# Side-chain swaps in a minibinder for a Vibrio phage tail assembly chaperone

The target is a phage tail assembly chaperone from Vibrio.

Target sequence: MFKVQKERLVKNWPAKVSVAVNDGKVETHDITLDLLLLDVEQSDKVLRYFKENVKQVVKGWSGIGDADGEVMTFSDENLDLLLGNPAFIKAVVDAYLQANSGQAAEKNS

Starting binder sequence: SKNEWLKIFQKMYEKLKAAYEKAKDKSKETRKEIEKLLKKLEKLLDELDKEGDPEKAEELINEIGNTLGEIAKNLGMNLIQFLKVLRDAMNEV

The predicted pose of the binder on its target:
């Protein structure tokens, strides 16, 4: 039975962070994201404030480390640091759009 | 950085303004609100370009993002459509 939900948590969604490196090259890093997918009504409330919107829809991650190579565990503090990084924001946006599209295709679960 | 966000926001401004100019069904009230928000956004973008203090620049970035979202809302966009504009802007800078 398909159940209509106002919001749905999707865990361990694969995402890619791409960063420019030396000599005009791009490095791509695989991570996972826990994403809170919102319905239209909740989206309207969230649409207004971009950084808080990302903070609201990102509920976890794996595969992210700091500059010293130490694991960056999911926390409000570490999320605030990542929100200033356009490569992270792009990874979240790409993953959210992909997950939202996959949700639409999975109507018979 | 401030300069990366400025380029992204300028591109988003162009895309939302173009969407506004193609919108033919909006009420007089809605068109007036969008034009007010577009003027506010132009001023904020100019302020961000000139702002050297990182803390004040972050405040401007947040206010610009809010204004972009309000324009998108008045255009009848949902979150998915807005995120596509953001994605396209990020890919083009």
């Amino acid at each position: 039975m398909f159940k209509v939900q106002k919001e749905r948590l999707v865990k361990n969604w694969p995402a890619k962070v791409s960063v420019a490196v030396n000599d005009g090259k791009v490095e791509t890093h695989d991570i996972t994201l826990d994403l809170l997918l919102l319905d239209v009504e909740q989206s309207d409330k969230v649409l207004r404030y971009f950084k808080e919107n990302v903070k609201q829809v990102v509920k976890g991650w794996s595969g992210i480390g700091d500059a010293d190579g130490e694991v960056m565990t999911f926390s409000d503090e570490n999320l605030d640091l990542l929100l200033g990084n356009p490569a992270f924001i792009k990874a979240v946006v790409d993953a959210y759009l992909q997950a939202n599209s996959g949700q639409a295709a999975e109507k018979n679960s | 950085s401030k300069n990366e966000w400025l380029k992204i926001f300028q591109k988003m401004y162009e895309k939302l303004k173009a969407a506004y100019e193609k919108a033919k069904d909006k009420s007089k009230e809605t068109r007036k609100e969008i034009e007010k928000l577009l003027k506010k956004l132009e001023k904020l973008l100019d302020e961000l370009d000139k702002e050297g203090d990182p803390e004040k620049a972050e405040e401007l970035i947040n206010e610009i993002g809010n204004t972009l979202g309000e324009i998108a809302k008045n255009l009848g966009m949902n979150l998915i459509q807005f995120l596509k504009v953001l994605r396209d802007a990020m890919n083009e800078v």

All structures and effects described here come from computation, not from laboratory measurement.

## 1. What does Leu86→Phe + Arg87→Ala do to the binder?

Predicted affinity is much lower than for the starting design, which remains the reference, meaning the best design so far. In binder helix 4, Phe86 keeps leucine's contacts with target Phe50 and Val93 and adds Ile89, but Ala87 only grazes target Leu97, where arginine packed. Binder Asn62 also loses its hydrogen bond to target Tyr49. Either swap could be responsible.

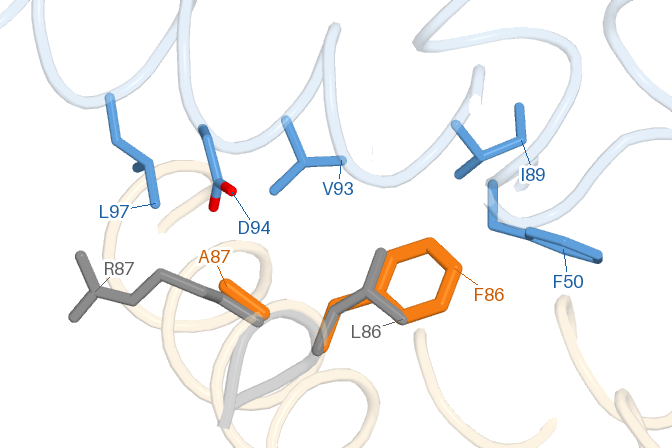
Leu86→Phe + Arg87→Ala, with old side chains gray, new ones orange, and target Phe50, Ile89, Val93 and Leu97 blue. Here and below, any dashes link polar atoms that lie close in one sampled model; only those that persist from model to model count as bonds in the text.

## 2. How does Arg87→Met fare?

This variant is predicted to bind more weakly. Methionine lies against target Lys90, Val93 and Asp94 instead of Leu97. The Leu97 contact may matter, or arginine's positive charge may suit a site near the target's acidic Asp94.

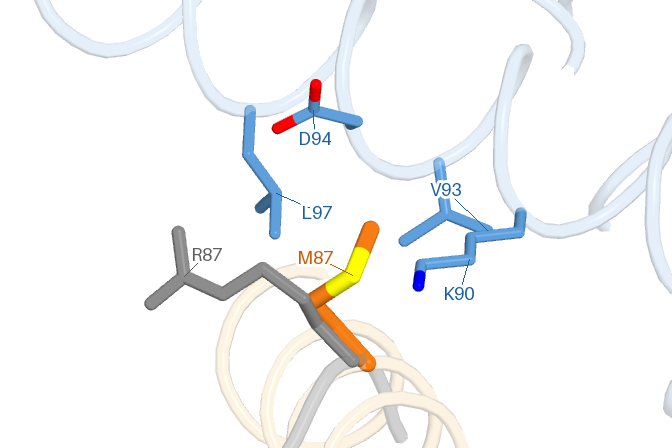
Arg87→Met beside target Lys90, Val93, Asp94 and Leu97.

## 3. What about Arg87→Ile + Met90→Leu?

Predicted affinity is lower. Like methionine, Ile87 trades target Leu97 for Lys90, Val93 and Asp94. One helical turn along, Leu90 keeps target Lys90 but loses Pro86 and Ile89. This trial cannot separate the two effects.

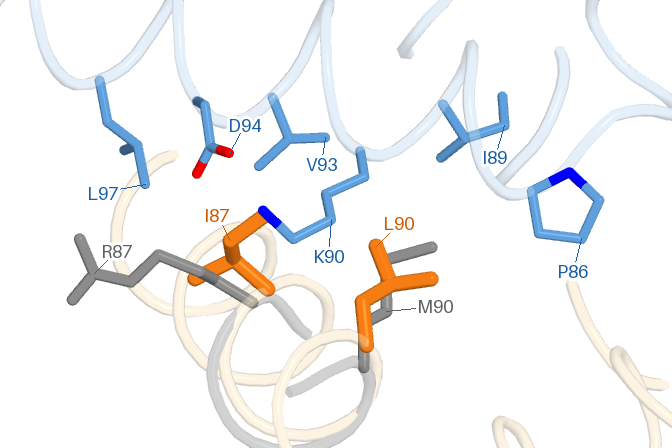
Arg87→Ile + Met90→Leu near target Pro86, Ile89, Lys90 and Leu97.

## 4. What follows from Gly69→Thr + Ile80→Lys?

The pair is predicted to bind more tightly, and both swaps enter the reference. In helix 3, Thr69 gains a hydrogen bond to target Asn53, where glycine had no side chain to offer. In helix 4, Lys80 gives up isoleucine's packing against target Tyr96, Leu97 and Asn100. Elsewhere, binder Asn66 gains a hydrogen bond to the target's Phe50 backbone, while binder Asn62 lets go of target Tyr49. Neither swap can take sole credit.

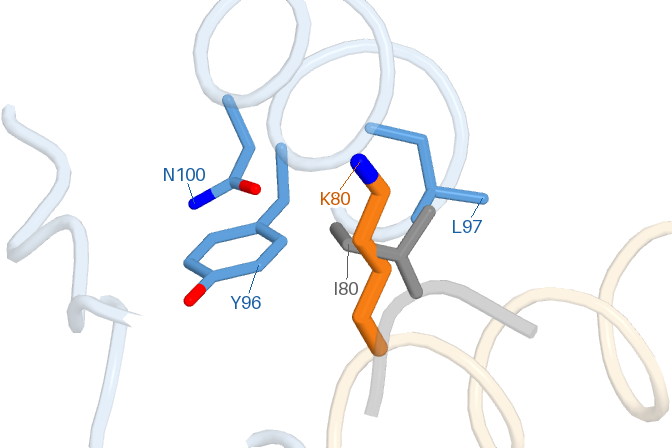
Ile80→Lys beside target Tyr96, Leu97 and Asn100.

## 5. Does Trp5→Asp make a difference?

Yes, predicted affinity is far lower. Tryptophan in helix 1 covers target Phe50, Pro86 and Ile89, whereas aspartate makes no lasting contact. A short, charged side chain is probably a poor substitute for a broad ring on this hydrophobic patch.

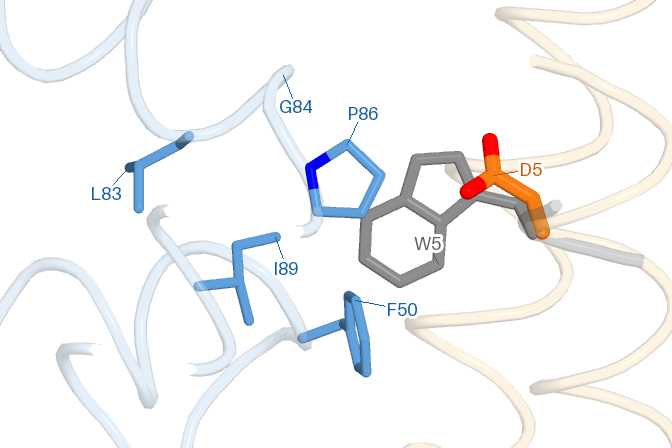
Trp5→Asp with target Phe50, Pro86 and Ile89.

## 6. How does Asn62→Ser + Met90→Val compare?

It is predicted to bind much more weakly. Ser62 in helix 3 loses a glancing contact with target Lys51, and binder Glu58 loses its salt bridge to that lysine. Val90 touches target Lys90 but misses Pro86 and Ile89. Valine's short reach and modest helix preference may contribute, though its effect is not isolated.

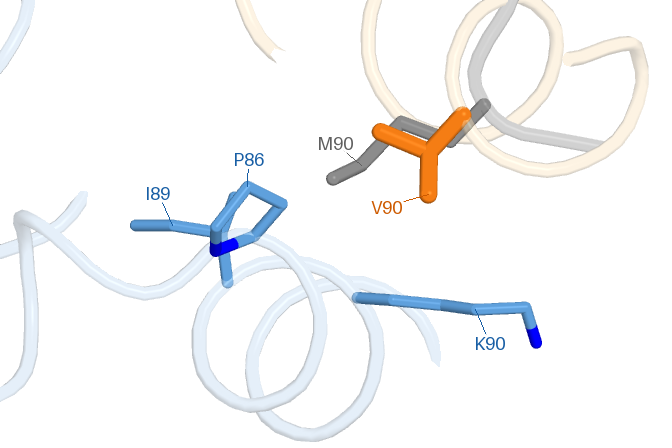
Met90→Val beside target Pro86, Ile89 and Lys90.

## 7. What happens with Met77→Trp + Leu83→Asp?

Predicted affinity is much lower, and no reliable bound arrangement emerges. In the reference, the binder's loop residue Met77 only brushes target Leu47, while binder Leu83 in helix 4 rests on target Val93 and Tyr96. Burying a charge there is probably costly, although the bulky tryptophan could also interfere.

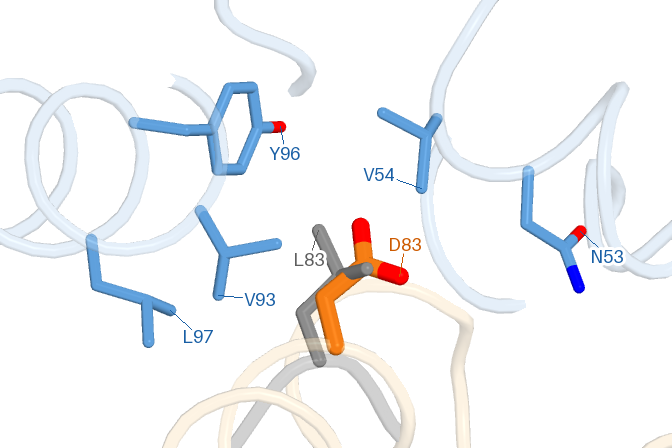
Leu83→Asp laid onto the reference pose, near target Val93, Tyr96 and Leu97.

## 8. Does Asn78→Ser matter?

Predicted affinity is about the same, so the reference keeps asparagine. This loop residue sits against target Ser43 and Asp44, while the smaller serine only skims target Ser43 and Leu47. The lost packing seems to contribute little.

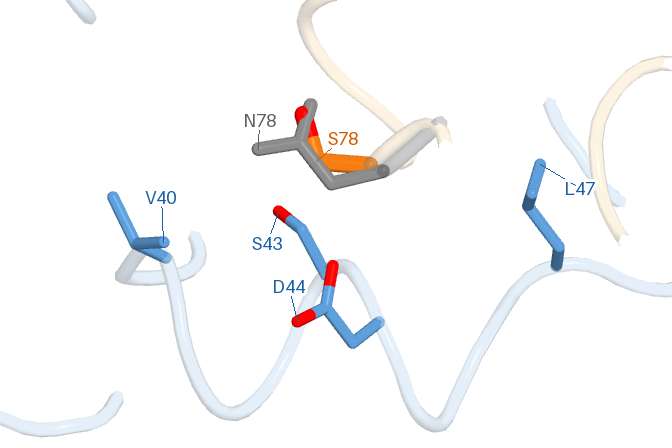
Asn78→Ser near target Ser43, Asp44 and Leu47.

## 9. What comes of Asn78→Phe + Met90→Asp?

The variant is predicted to bind more weakly. Phe78 shifts to target Val40 and Lys45, and neighboring binder Leu79 loses its backbone hydrogen bond with target Ser43. Asp90 forms a salt bridge with target Lys90 but leaves Pro86 and Ile89. The new contacts apparently fail to cover the combined losses.

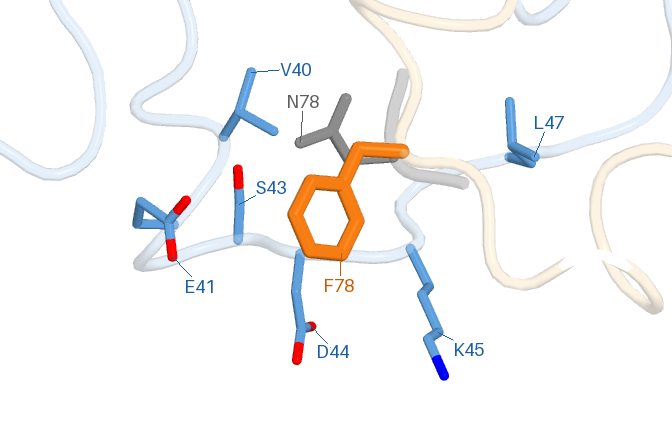
Asn78→Phe among target Val40, Ser43, Asp44 and Lys45.

## 10. How does the binder respond to Met90→Gln?

Predicted affinity is essentially unchanged, and the swap is not kept. Glutamine stays against target Lys90 and replaces packing on target Pro86 and Ile89 with a hydrogen bond to the Pro86 backbone. Its methionine-like length may let a polar contact stand in for nonpolar ones.

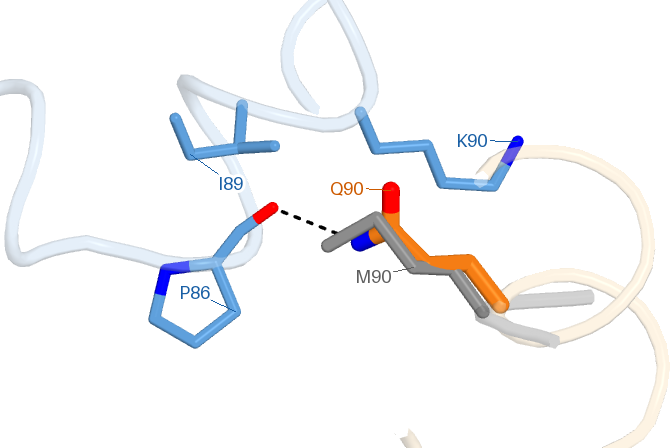
Met90→Gln with target Pro86, Ile89 and Lys90.

## 11. What is the effect of Lys73→Trp + Lys80→Tyr?

Together they give lower predicted affinity. Trp73 in helix 3 still touches target Leu47 but lacks lysine's hydrogen bond to its backbone. Tyr80 settles against target Leu97 and Asn100, which lysine hardly reaches. The lost bond or the removal of two positive charges might outweigh that packing.

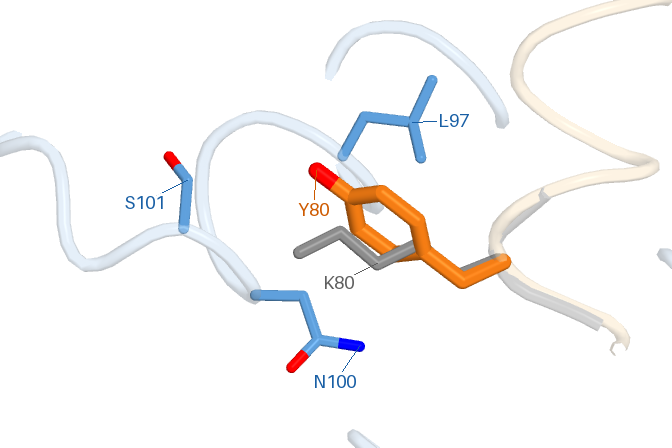
Lys80→Tyr near target Leu97, Asn100 and Ser101.

## 12. What does Met90→Leu do alone?

It is predicted to bind about as tightly, so methionine stays. Leucine contacts target Ile89 and Lys90, while binder Ile8 picks up target Pro86. This hints that Arg87→Ile drives the loss in trial 3, although the reference there is different.

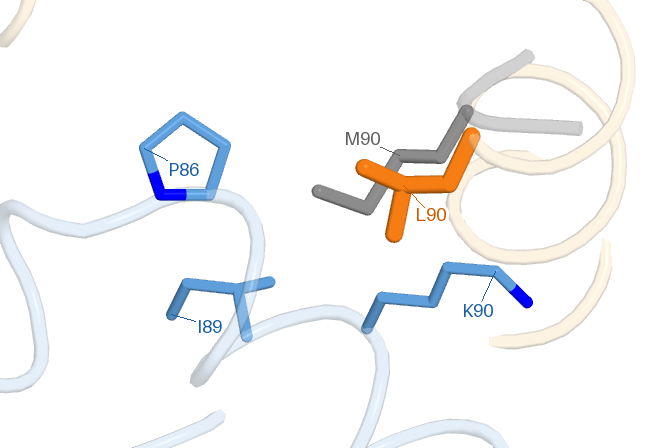
Met90→Leu beside target Pro86, Ile89 and Lys90.

## 13. Where does Thr69→Met lead?

Predicted affinity is lower. Methionine spreads across target Leu47, Arg48, Phe50 and Asn53, but the hydrogen bond to Asn53 disappears, as does the one between binder Leu79 and target Ser43. The larger side chain may displace the nearby binder loop despite touching more of the target.

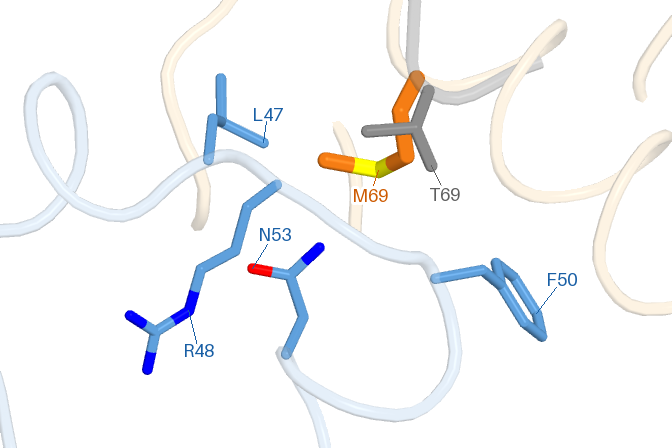
Thr69→Met among target Leu47, Arg48, Phe50 and Asn53.

## 14. How does Thr69→Trp + Met90→Tyr turn out?

This design is predicted to bind far more weakly. Both new residues hydrogen-bond to the target backbone, Trp69 at Leu47 and Tyr90 at Pro86. However, the bonds to target Asn53 and Ser43 are lost again, and Tyr90 misses target Ile89. Excess bulk at either position is a plausible cause.

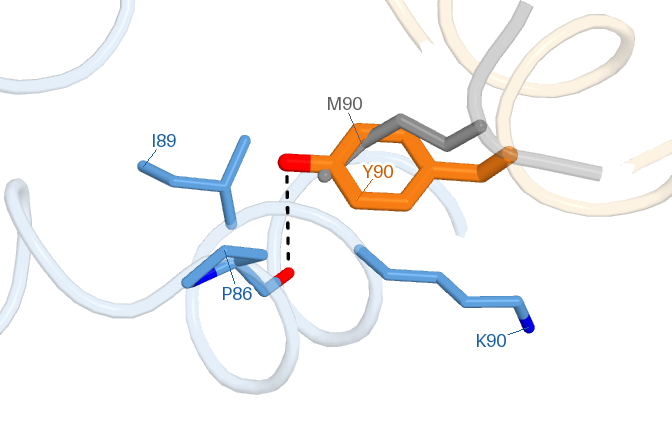
Met90→Tyr near target Pro86, Ile89 and Lys90.

## 15. Does Asn62→Ser + Lys84→Gln change anything?

Predicted affinity holds roughly steady, and the reference stands. Gln84 in helix 4 leans on target Leu97 as lysine does. Ser62 makes no stable contact, and the salt bridge from binder Glu58 to target Lys51 again vanishes. Tolerance of these losses here points toward Val90 as the likelier problem in trial 6.

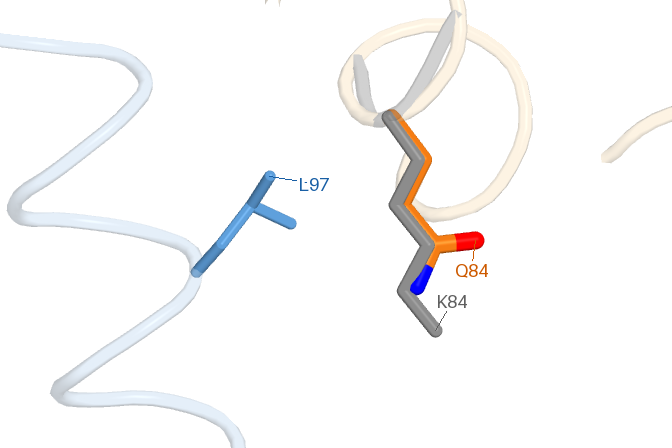
Lys84→Gln beside target Leu97.

## 16. What results from Asn66→Phe + Leu86→Arg?

Predicted affinity is far lower, and the binder cannot be placed with confidence. In the reference, Asn66 in helix 3 touches target Tyr49 and hydrogen-bonds to the Phe50 backbone, while binder Leu86 packs against that same Phe50. Phenylalanine's side chain cannot make this bond, and arginine brings charge to a nonpolar site, so either could be disruptive.

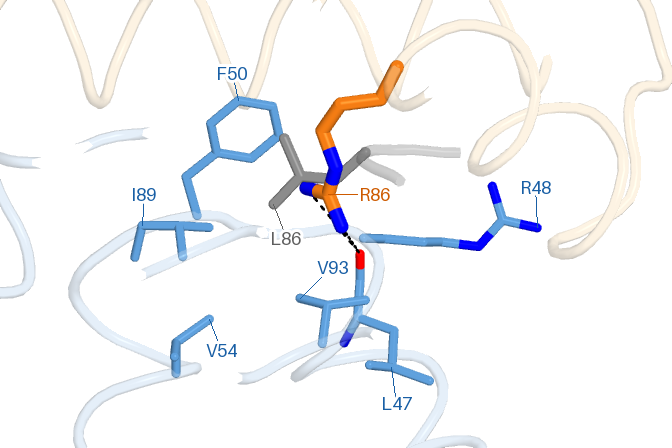
Leu86→Arg among target Phe50, Val54, Ile89 and Val93.

## 17. How does Asn78→Phe + Leu83→Glu perform?

It is predicted to bind much more weakly, with no trustworthy pose from which to read new contacts. The swaps replace binder residues resting on target Ser43 and Asp44, and on Val93 and Tyr96, respectively. As in trial 7, an acid facing hydrophobic residues is suspect, but it is not tested alone.

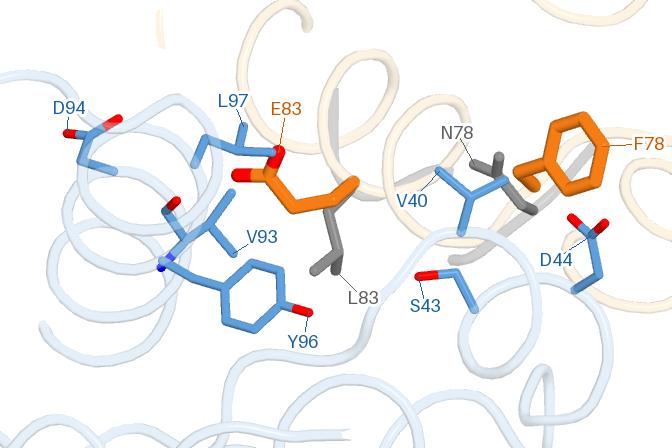
Asn78→Phe + Leu83→Glu laid onto the reference pose, near target Ser43, Asp44, Val93 and Tyr96.

## 18. What does Leu79→Pro bring?

Much lower predicted affinity follows. At the start of helix 4, leucine contacts target Ser43, Val46, Leu47 and Asn53 and shares a backbone hydrogen bond with Ser43. Proline touches only target Lys45 and Leu47. Its compact ring and missing backbone NH probably explain the lost packing and bond.

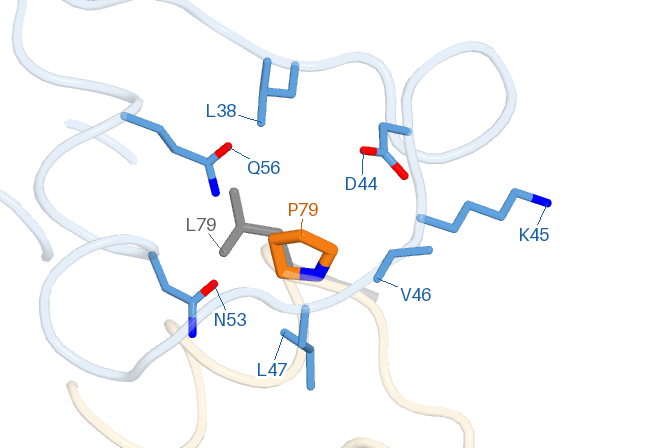
Leu79→Pro among target Lys45, Val46, Leu47 and Asn53.

## 19. What happens with Leu83→Phe?

Predicted affinity is higher, and this variant becomes the reference. Phenylalanine keeps target Val93 and Tyr96 and also reaches target Asn53, Val54, Val57 and Leu97. Its ring appears to fill a largely hydrophobic groove between target helices more completely than leucine. Binder Asn62 also gains a hydrogen bond to target Lys51.

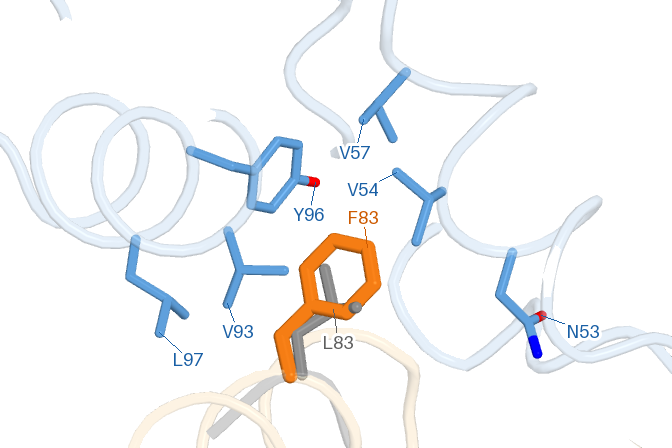
Leu83→Phe among target Asn53, Val54, Val57, Val93, Tyr96 and Leu97.

## What this target wants from a binder

The best design overall carries Gly69→Thr + Ile80→Lys + Leu83→Phe. It has a confidently modelled interface and is predicted to bind far more tightly than the start.

Final binder sequence: SKNEWLKIFQKMYEKLKAAYEKAKDKSKETRKEIEKLLKKLEKLLDELDKEGDPEKAEELINEIGNTLTEIAKNLGMNLKQFFKVLRDAMNEV

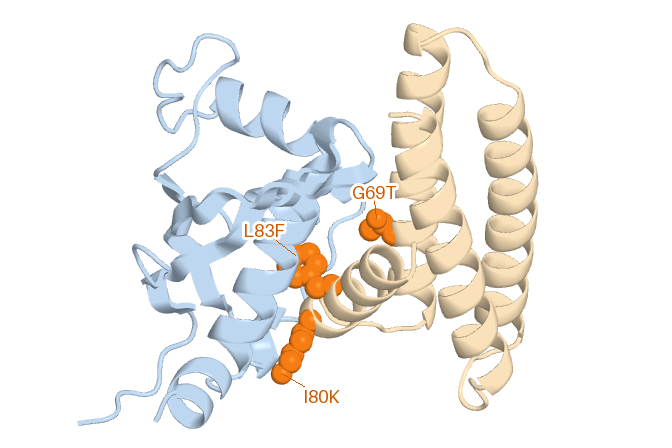
The whole final complex, with the target pale blue, the binder pale orange and side chains that differ from the start as orange spheres.

The predictions favor a hydrophobic center, with binder Phe83 between the target helices and binder Trp5 over target Phe50, Pro86 and Ile89. Binder Leu79, Phe82 and Leu86 extend this nonpolar surface.

Around that center, they favor keeping the binder's long, positive Arg87 against target Leu97, and its polar Asn66 bonded to the target backbone, though Asn66 is changed only in a pair. Small threonine is preferred to methionine at binder position 69. In the final model it rests on target Arg48, so its size may matter more than its earlier hydrogen bond. Binder position 90 accepts methionine, leucine or glutamine, and position 78 accepts asparagine or serine.

On the binder, the predictions argue against aspartate at 5, proline at 79 and methionine at 87. Paired swaps also caution, less conclusively, against charges at 83 or 86, tryptophan at 69, and valine, aspartate or tyrosine at 90.